Scientist: The target is a bacterial NADPH-dependent oxidoreductase, possibly just one domain of it, and the binder is a nanobody.

Target sequence: MITIIAGTNRPDANSRKVAHSLLRFYENAGKQAQILDLADLPQEIFLPESYGEKPAGFQPFADSVLASSGLHVVTPEYNGGFPGILKYFIDMLPFPESFEDRPVAFTGVAAGMFGALRPVEQLQQIFAYRNAHIYPSRVFIMKVNDVLNDAGELDDAEIAGRLKEQSEGFAAFVAQLNKK

Starting nanobody: QVQLQESGGGTVQPGGSLKLSCSAAPERIRNIATMGWFRQAPGQEREFVAGIAWLVGTTYYADSVKGRFTISRDNAMNAVYLQMNSVKAEDTAVYYCAAGRVVSYRMREETVYYWGQGTQVTVSS

Backbone model:
């Protein structure tokens, strides 16, 4: 099971729409995938006490990360970085188990010209610190409003082709690292 | 085309028990993150009842049914069950099986990808 992390809680986010496109690419490749949406986190996770004792509603999110054969993080760019809620989620996960030896891929999504390049590189550093296996092929979706149709699906053959190649390549990378 | 099939609805006395079943058609759904149950009483909005995280088996419940209802799964059969104990008149509703592709601790109606057609549960003296 590959878990696709929609890395924001903002309503109607384009990065969430891209996460759903990735789900379809994995499905079409015959791979199991699911979405972990940060908009669905329990509000109690933000209490100071949650550093010591996680709310019960956080358990499905943590368990899903721990059971995932790989993570595919989709991030927008907010103020030159990734969203604060994504860092908060990372900080609340069990360590080192959530990260160590876990394959991770990254996709950046932005309205601007760099496709969330800065957030992706910041996240690669964070996951590498925790000994995750970084899949090197990244996708940066620039001018994302121009490549999504009215249904919120990718309507650009080059971008769709890059995501398809990334998802297939990441699934193969995951399979090599999780030998049975 | 994937569909959900509910069974086990019917009439039960207050304080009694009933077990609902739901299975996915086709036999296997590859990208299900959660399955669960919603219910709708006449003239009311459809509300979440219980859910199970499909990959890991973690269960979660609406406050109104905690301690009385138990959700369980059979991954091999793509099936989920709702054991309803100590039922109350307020539990009278059409019960809908639901499946989603988003990890949750409480399913939101807008994240449901597949719905069942519903099964009636009536609690009467």
């Amino acid at each position: 099971m590959i878990t696709i992390i929609a890395g924001t809680n903002r309503p109607d986010a384009n990065s969430r729409k891209v996460a759903h496109s990735l789900l379809r690419f994995y499905e079409n490749a015959g791979k199991q995938a699911q979405i972990l949406d940060l908009a669905d986190l329990p509000q109690e996770i933000f209490l100071p006490e949650s550093y010591g004792e996680k709310p019960a509603g956080f358990q499905p999110f943590a368990d899903s990360v721990l059971a995932s054969s790989g993570l595919h993080v989709v991030t927008p760019e907010y103020n030159g970085g990734f969203p604060g809620i994504l860092k908060y989620f990372i900080d609340m996960l069990p360590f080192p188990e959530s990260f160590e030896d876990r394959p991770v891929a990254f996709t950046g999504v932005a309205a601007g010209m760099f496709g969330a390049l800065r957030p992706v590189e910041q996240l690669q550093q964070i996951f590498a610190y925790r000994n995750a296996h970084i899949y090197p092929s990244r996708v940066f979706i620039m001018k994302v409003n121009d490549v999504l149709n009215d249904a919120g699906e990718l309507d650009d053959a080059e971008i769709a082709g890059r995501l398809k190649e990334q998802s297939e390549g990441f699934a193969a990378f995951v399979a090599q690292l999780n030998k049975k | 085309q994937v569909q959900l099939q509910e069974s086990g609805g019917g009439t039960v006395q207050p304080g009694g028990s009933l077990k609902l079943s739901c299975s996915a058609a086709p036999e296997r759904i590859r990208n299900i993150a959660t399955m669960g149950w919603f219910r709708q009483a006449p003239g009311q909005e459809r509300e979440f009842v219980a859910g199970i995280a499909w990959l890991v088996g973690t269960t979660y419940y609406a406050d109104s049914v905690k301690g009385r209802f138990t959700i369980s799964r059979d991954n091999a059969m793509n099936a989920v069950y709702l054991q309803m104990n100590s039922v109350k008149a307020e539990d009278t509703a059409v019960y809908y099986c639901a499946a989603g592709r988003v990890v949750s601790y409480r399913m939101r109606e807008e994240t449901v990808y597949y719905w069942g057609q519903g099964t009636q549960v009536t609690v009467s003296s």

Where do they meet?

Colleague: The site centers on the target strand from A33 to D37, with its neighboring helices and loops. The nanobody's CDR3 pairs with that strand, flanked by CDR1 and CDR2. Every structure here is modeled, so each effect on binding is a prediction, not a measurement. Numbering is sequential along each chain and follows no antibody scheme. Each candidate is made from the best design so far, the template.

Scientist: What does Y105D in CDR3 do?

Colleague: Predicted affinity falls sharply. The tyrosine rests against target P42, G57 and F61, and with aspartate there is no reliable bound pose. A short, charged side chain is probably a poor substitute for a ring on this largely nonpolar patch.

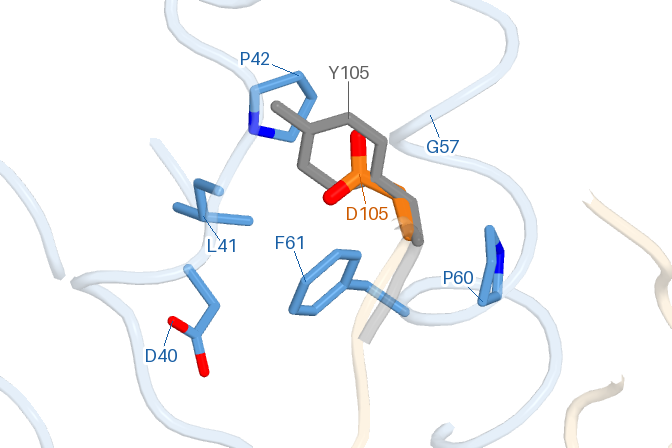
Y105D, with the old side chain in gray, the new one in orange, and target residues including P42, G57 and F61 in blue. Dashes in these pictures mark polar contacts in a single prediction; some don't hold up in repeat predictions, and the text doesn't count them.

Scientist: And R108A, further along that loop?

Colleague: Predicted binding is reduced. The arginine forms a salt bridge with target D40, while alanine makes no lasting contact. Losing that charge pair is the likely cost, and R108 stays.

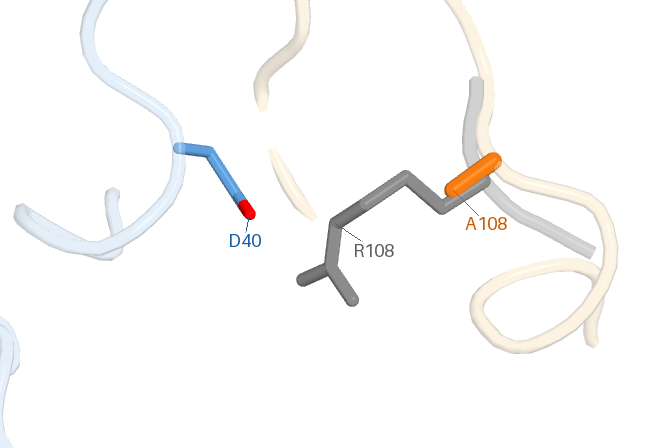
R108A beside target D40.

Scientist: How does V103A in CDR3 fare?

Colleague: It greatly reduces predicted binding. The valine sits among target Q34, L36, P60, F61 and S64, and its backbone hydrogen bonds to that of target I35. The alanine candidate cannot be placed with confidence. Alanine could still make the backbone bond, so the missing side-chain packing seems to be the problem.

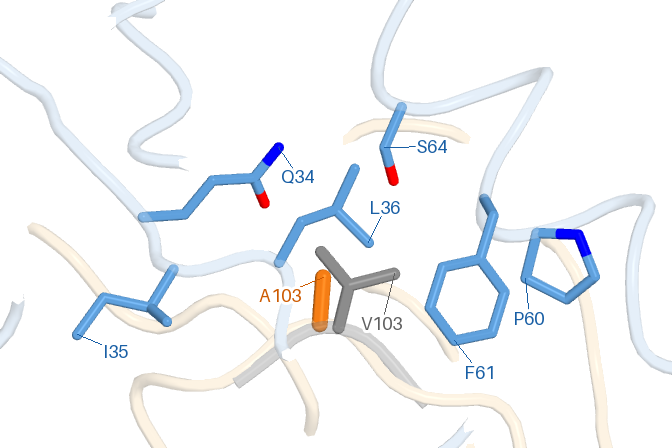
V103A among target Q34, I35, L36, P60, F61 and S64.

Scientist: What about Y105R?

Colleague: Predicted affinity drops steeply. The ring's packing on target P42, G57 and F61 gives way to an uncertain pose. Arginine is long and positive where aspartate is short and negative, which suggests that neither length nor charge replaces the aromatic surface.

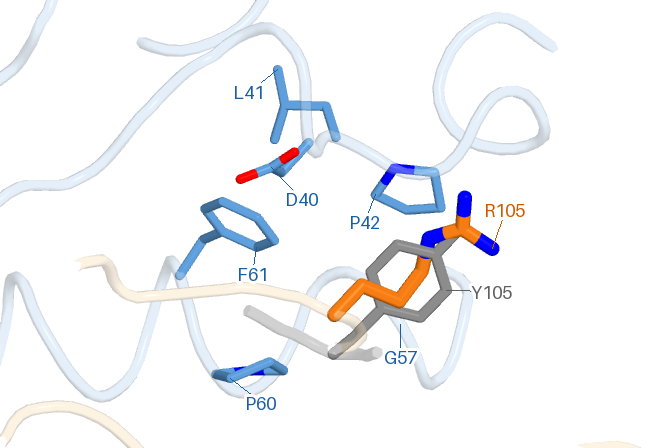
Y105R near target D40, P42, G57 and F61.

Scientist: Suppose V56T in CDR2 comes together with V103E?

Colleague: Predicted binding is much reduced. In the template, binder V56 touches target D63 and binder V103 fills the space by target L36 and F61, but this candidate has no dependable pose. Burying a glutamate would plausibly be costly, though its effect cannot be separated from the threonine's.

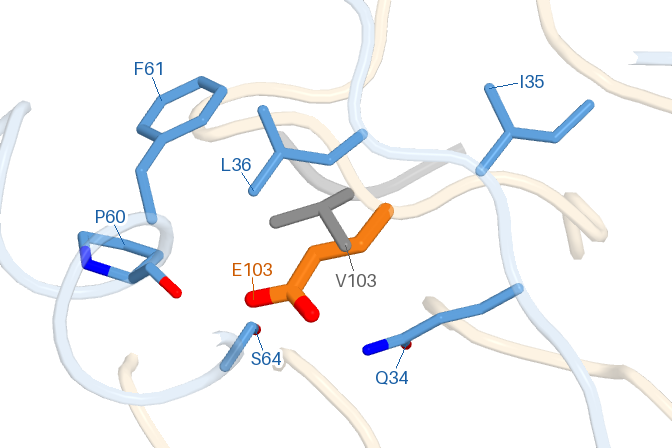
V103E, with the candidate overlaid on the template's pose, near target L36, P60 and F61.

Scientist: What happens with A33H in CDR1 plus V103F?

Colleague: There is a large fall in predicted affinity. Binder A33 and V103 both lie against target Q34 in the template, and with both enlarged, no convincing complex emerges. Phenylalanine is still hydrophobic, so crowding is a reasonable guess, but either edit could be responsible.

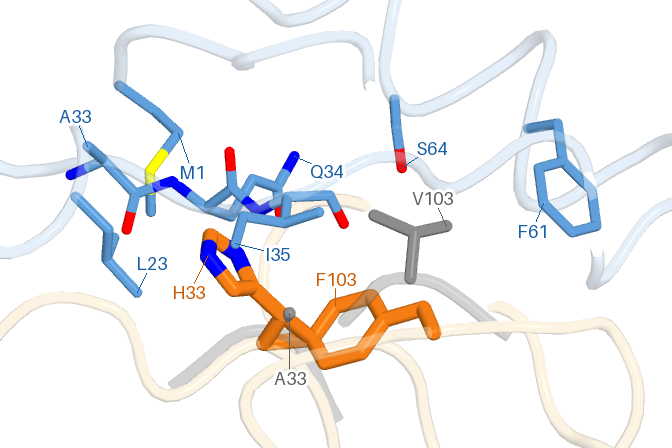
V103F and A33H, overlaid on the template's pose, near target M1, Q34, I35 and F61.

Scientist: And N31D in CDR1 with V103E?

Colleague: Predicted affinity again falls a long way. Binder N31 hydrogen bonds to the backbone of target A33, and aspartate lacks its side-chain donor. With the pose uncertain, I can't describe new contacts. The glutamate is a shared suspect in two candidates, although it appears alone in neither.

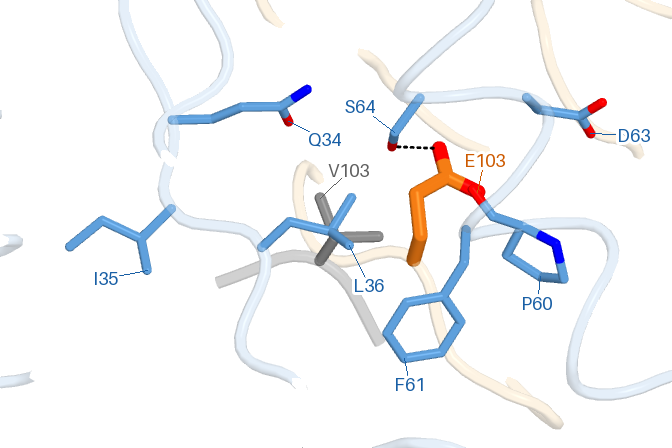
V103E among target Q34, L36, F61, D63 and S64.

Scientist: What does Y105G give?

Colleague: Far lower predicted affinity. Glycine leaves no side chain to cover target P42, G57 and F61, and the nanobody has no trustworthy placement. Since no charge is added, losing the ring appears to be enough, perhaps compounded by a more flexible loop.

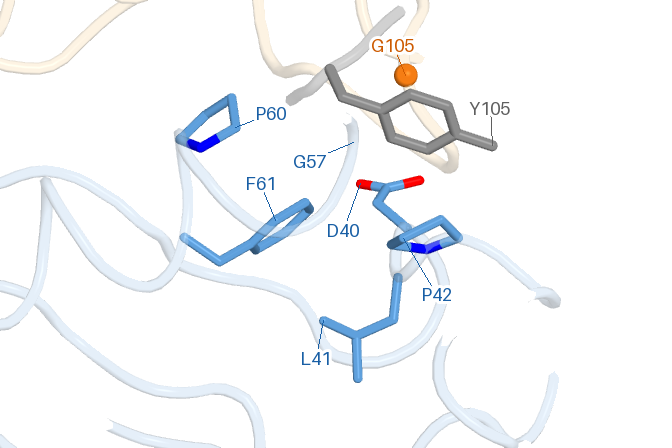
Y105G, overlaid on the template's pose, near target P42, G57, P60 and F61.

Scientist: How about V102I in CDR3?

Colleague: Predicted binding is essentially unchanged. Valine and isoleucine both lean on target I35, and the extra carbon finds no new partner. The starting design remains the template.

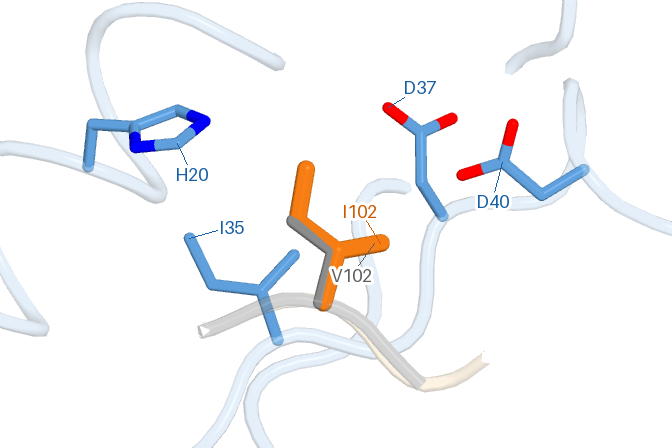
V102I near target H20, I35, D37 and D40.

Scientist: What about N31F together with V102T?

Colleague: Predicted affinity rises, and this candidate becomes the template. Binder F31 trades the hydrogen bond to target A33 for packing on L23 and E27 of a target helix. Binder T102 keeps the contact with target I35, adds one with D37 and hydrogen bonds to D40. Threonine is shaped like valine but carries a hydroxyl, which may suit this border between nonpolar and acidic surface.

Elsewhere, binder L55 exchanges target A67 for Q32, binder T58 and Y60 pick up target Q59 and G57 respectively, and binder A33 loses its packing on target Q34. Both edits look useful, but neither can be credited alone.

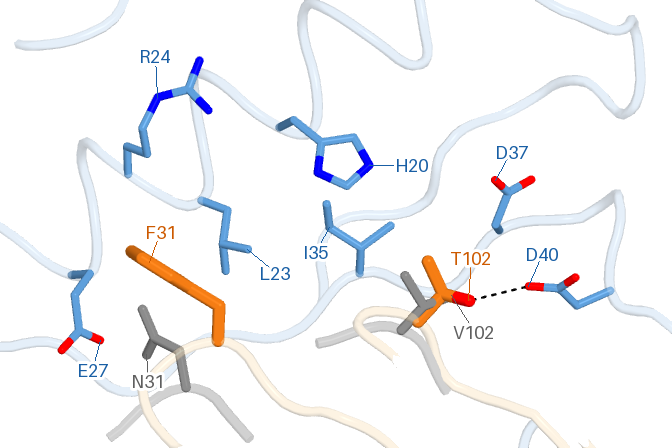
N31F and V102T with target L23, E27, I35, D37 and D40.

Scientist: On that template, what does T111D in CDR3 do?

Colleague: Predicted affinity falls. The threonine only grazes target D40, whereas aspartate puts a negative charge close to it, so repulsion is the likely cause. Binder R30 and A33 gain packing on target Q32 and Q34 respectively, while binder L55 loses target Q32 and binder Y60 loses target G57. The template keeps T111.

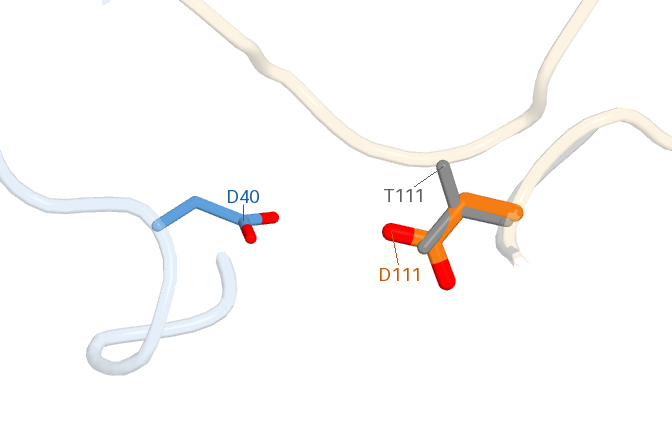
T111D beside target D40, with the template overlaid on the new pose.

Scientist: And G100A in the same loop?

Colleague: It leaves predicted binding about where it was. Neither residue makes a consistent contact with the target, so the methyl group seems tolerated without contributing. The edit is not carried forward.

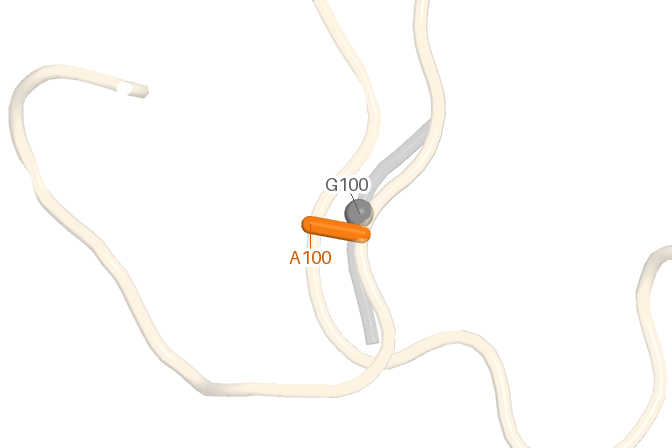
G100A, with no target residue close enough to draw.

Scientist: What comes of R28S in CDR1?

Colleague: Predicted binding is improved, and S28 joins F31 and T102 in the template. Neither arginine nor serine holds a contact with the target here. Over in CDR3, binder R101 gains packing and a hydrogen bond with target H20. The effect may be indirect, but the contacts don't show how it arises.

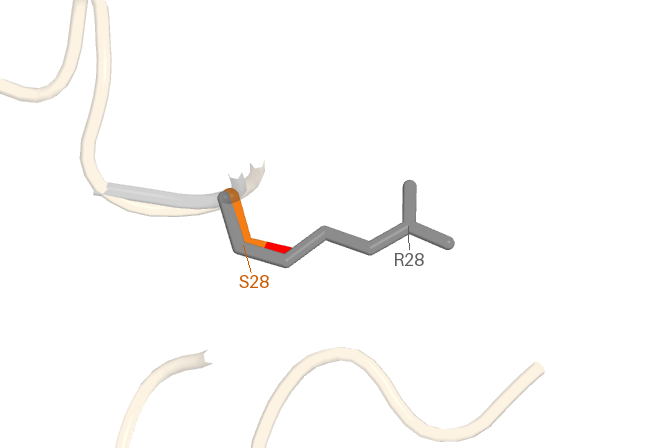
R28S, with no target residue near enough to appear.

Scientist: What does A33H do by itself?

Colleague: Predicted affinity falls heavily. In this template, binder A33 just brushes target Q34 and I35, yet histidine leaves no well-defined pose. There is probably too little room for a ring, so a light contact need not mean free space. It also means the earlier result with A33H and V103F cannot be pinned on the phenylalanine.

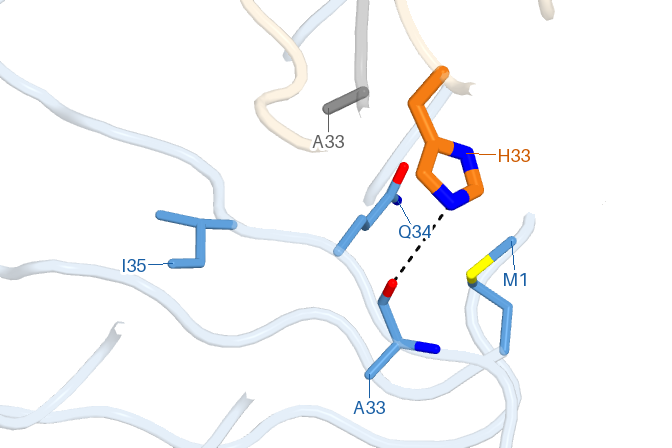
Binder edit A33H near target M1, A33, Q34 and I35.

Scientist: How does Y60D in CDR2 turn out?

Colleague: Predicted binding is greatly reduced. The tyrosine lies over target A56 and G57, and aspartate keeps no stable contact. Those small residues probably offer a flat surface suited to a ring. Binder F31 also loses target L23 and R24, and binder L55 shifts from target Q32 to A67. Binder R101 regains packing on target L23 and a backbone bond to I35, apparently without making up the loss. Y60 stays.

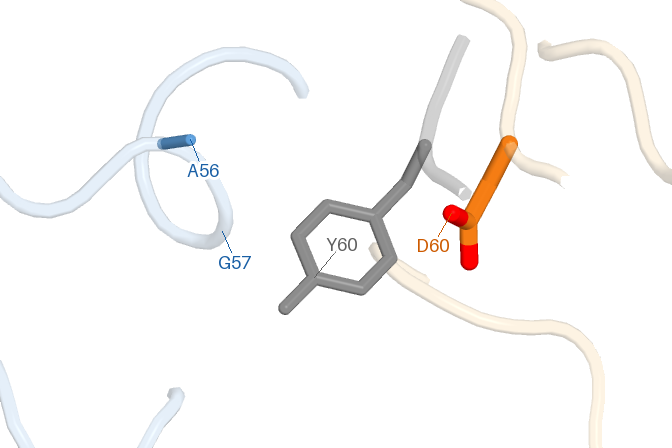
Y60D beside target A56 and G57.

Scientist: And Y105G on the current template?

Colleague: Once more, predicted affinity falls sharply. Here the tyrosine covers target P42, G57, P60 and F61, and glycine yields no reliable complex. The edits adopted elsewhere evidently do not make the ring dispensable.

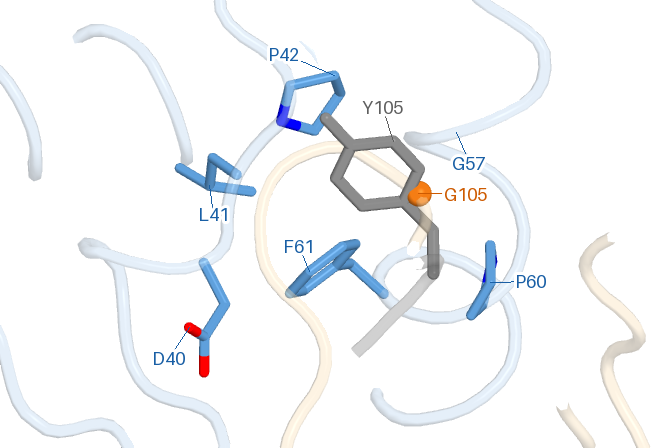
Y105G, overlaid on the current template's pose, near target P42, G57, P60 and F61.

Scientist: Which design is best overall?

Colleague: The one carrying R28S, N31F and V102T. Its predicted binding is greatly improved over the start, and its interface is modeled with confidence.

Final nanobody: QVQLQESGGGTVQPGGSLKLSCSAAPESIRFIATMGWFRQAPGQEREFVAGIAWLVGTTYYADSVKGRFTISRDNAMNAVYLQMNSVKAEDTAVYYCAAGRTVSYRMREETVYYWGQGTQVTVSS

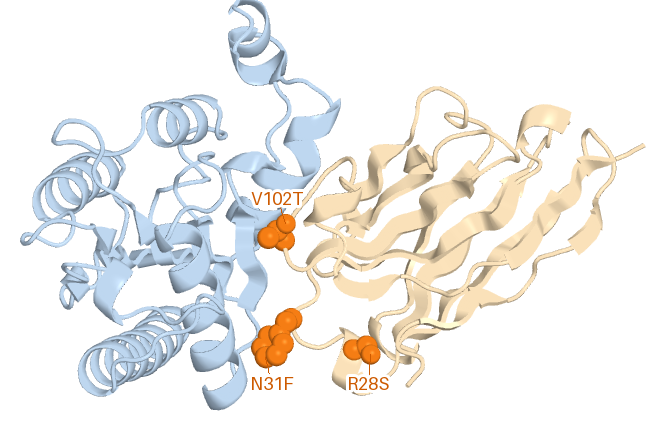
The final complex, with the target in pale blue, the binder in pale orange, and the side chains changed by R28S, N31F and V102T as orange spheres.

Scientist: So what does this target want from a binder?

Colleague: The predictions favor a CDR3 paired with the target strand, with a branched hydrophobic V103 against target L36, P60 and F61, and an aromatic Y105 over target P42 and G57. Beside target D40 they favor a positive R108, and over target A56 and G57 a second ring, binder Y60. The binder's aromatic F31 on the helix and hydroxyl-bearing T102 near target D40 are favored as a pair, and serine is preferred to arginine at binder position 28 for unclear reasons. Binder L55, V56, T58 and R101 also make contacts, but no candidate isolates their value.

On the binder, the predictions argue against replacing the ring at 105 with a charge or glycine, putting aspartate at 60 or 111, removing the charge at 108, or placing a bulky histidine at 33. They also disfavor shrinking V103 and, less certainly, making it acidic.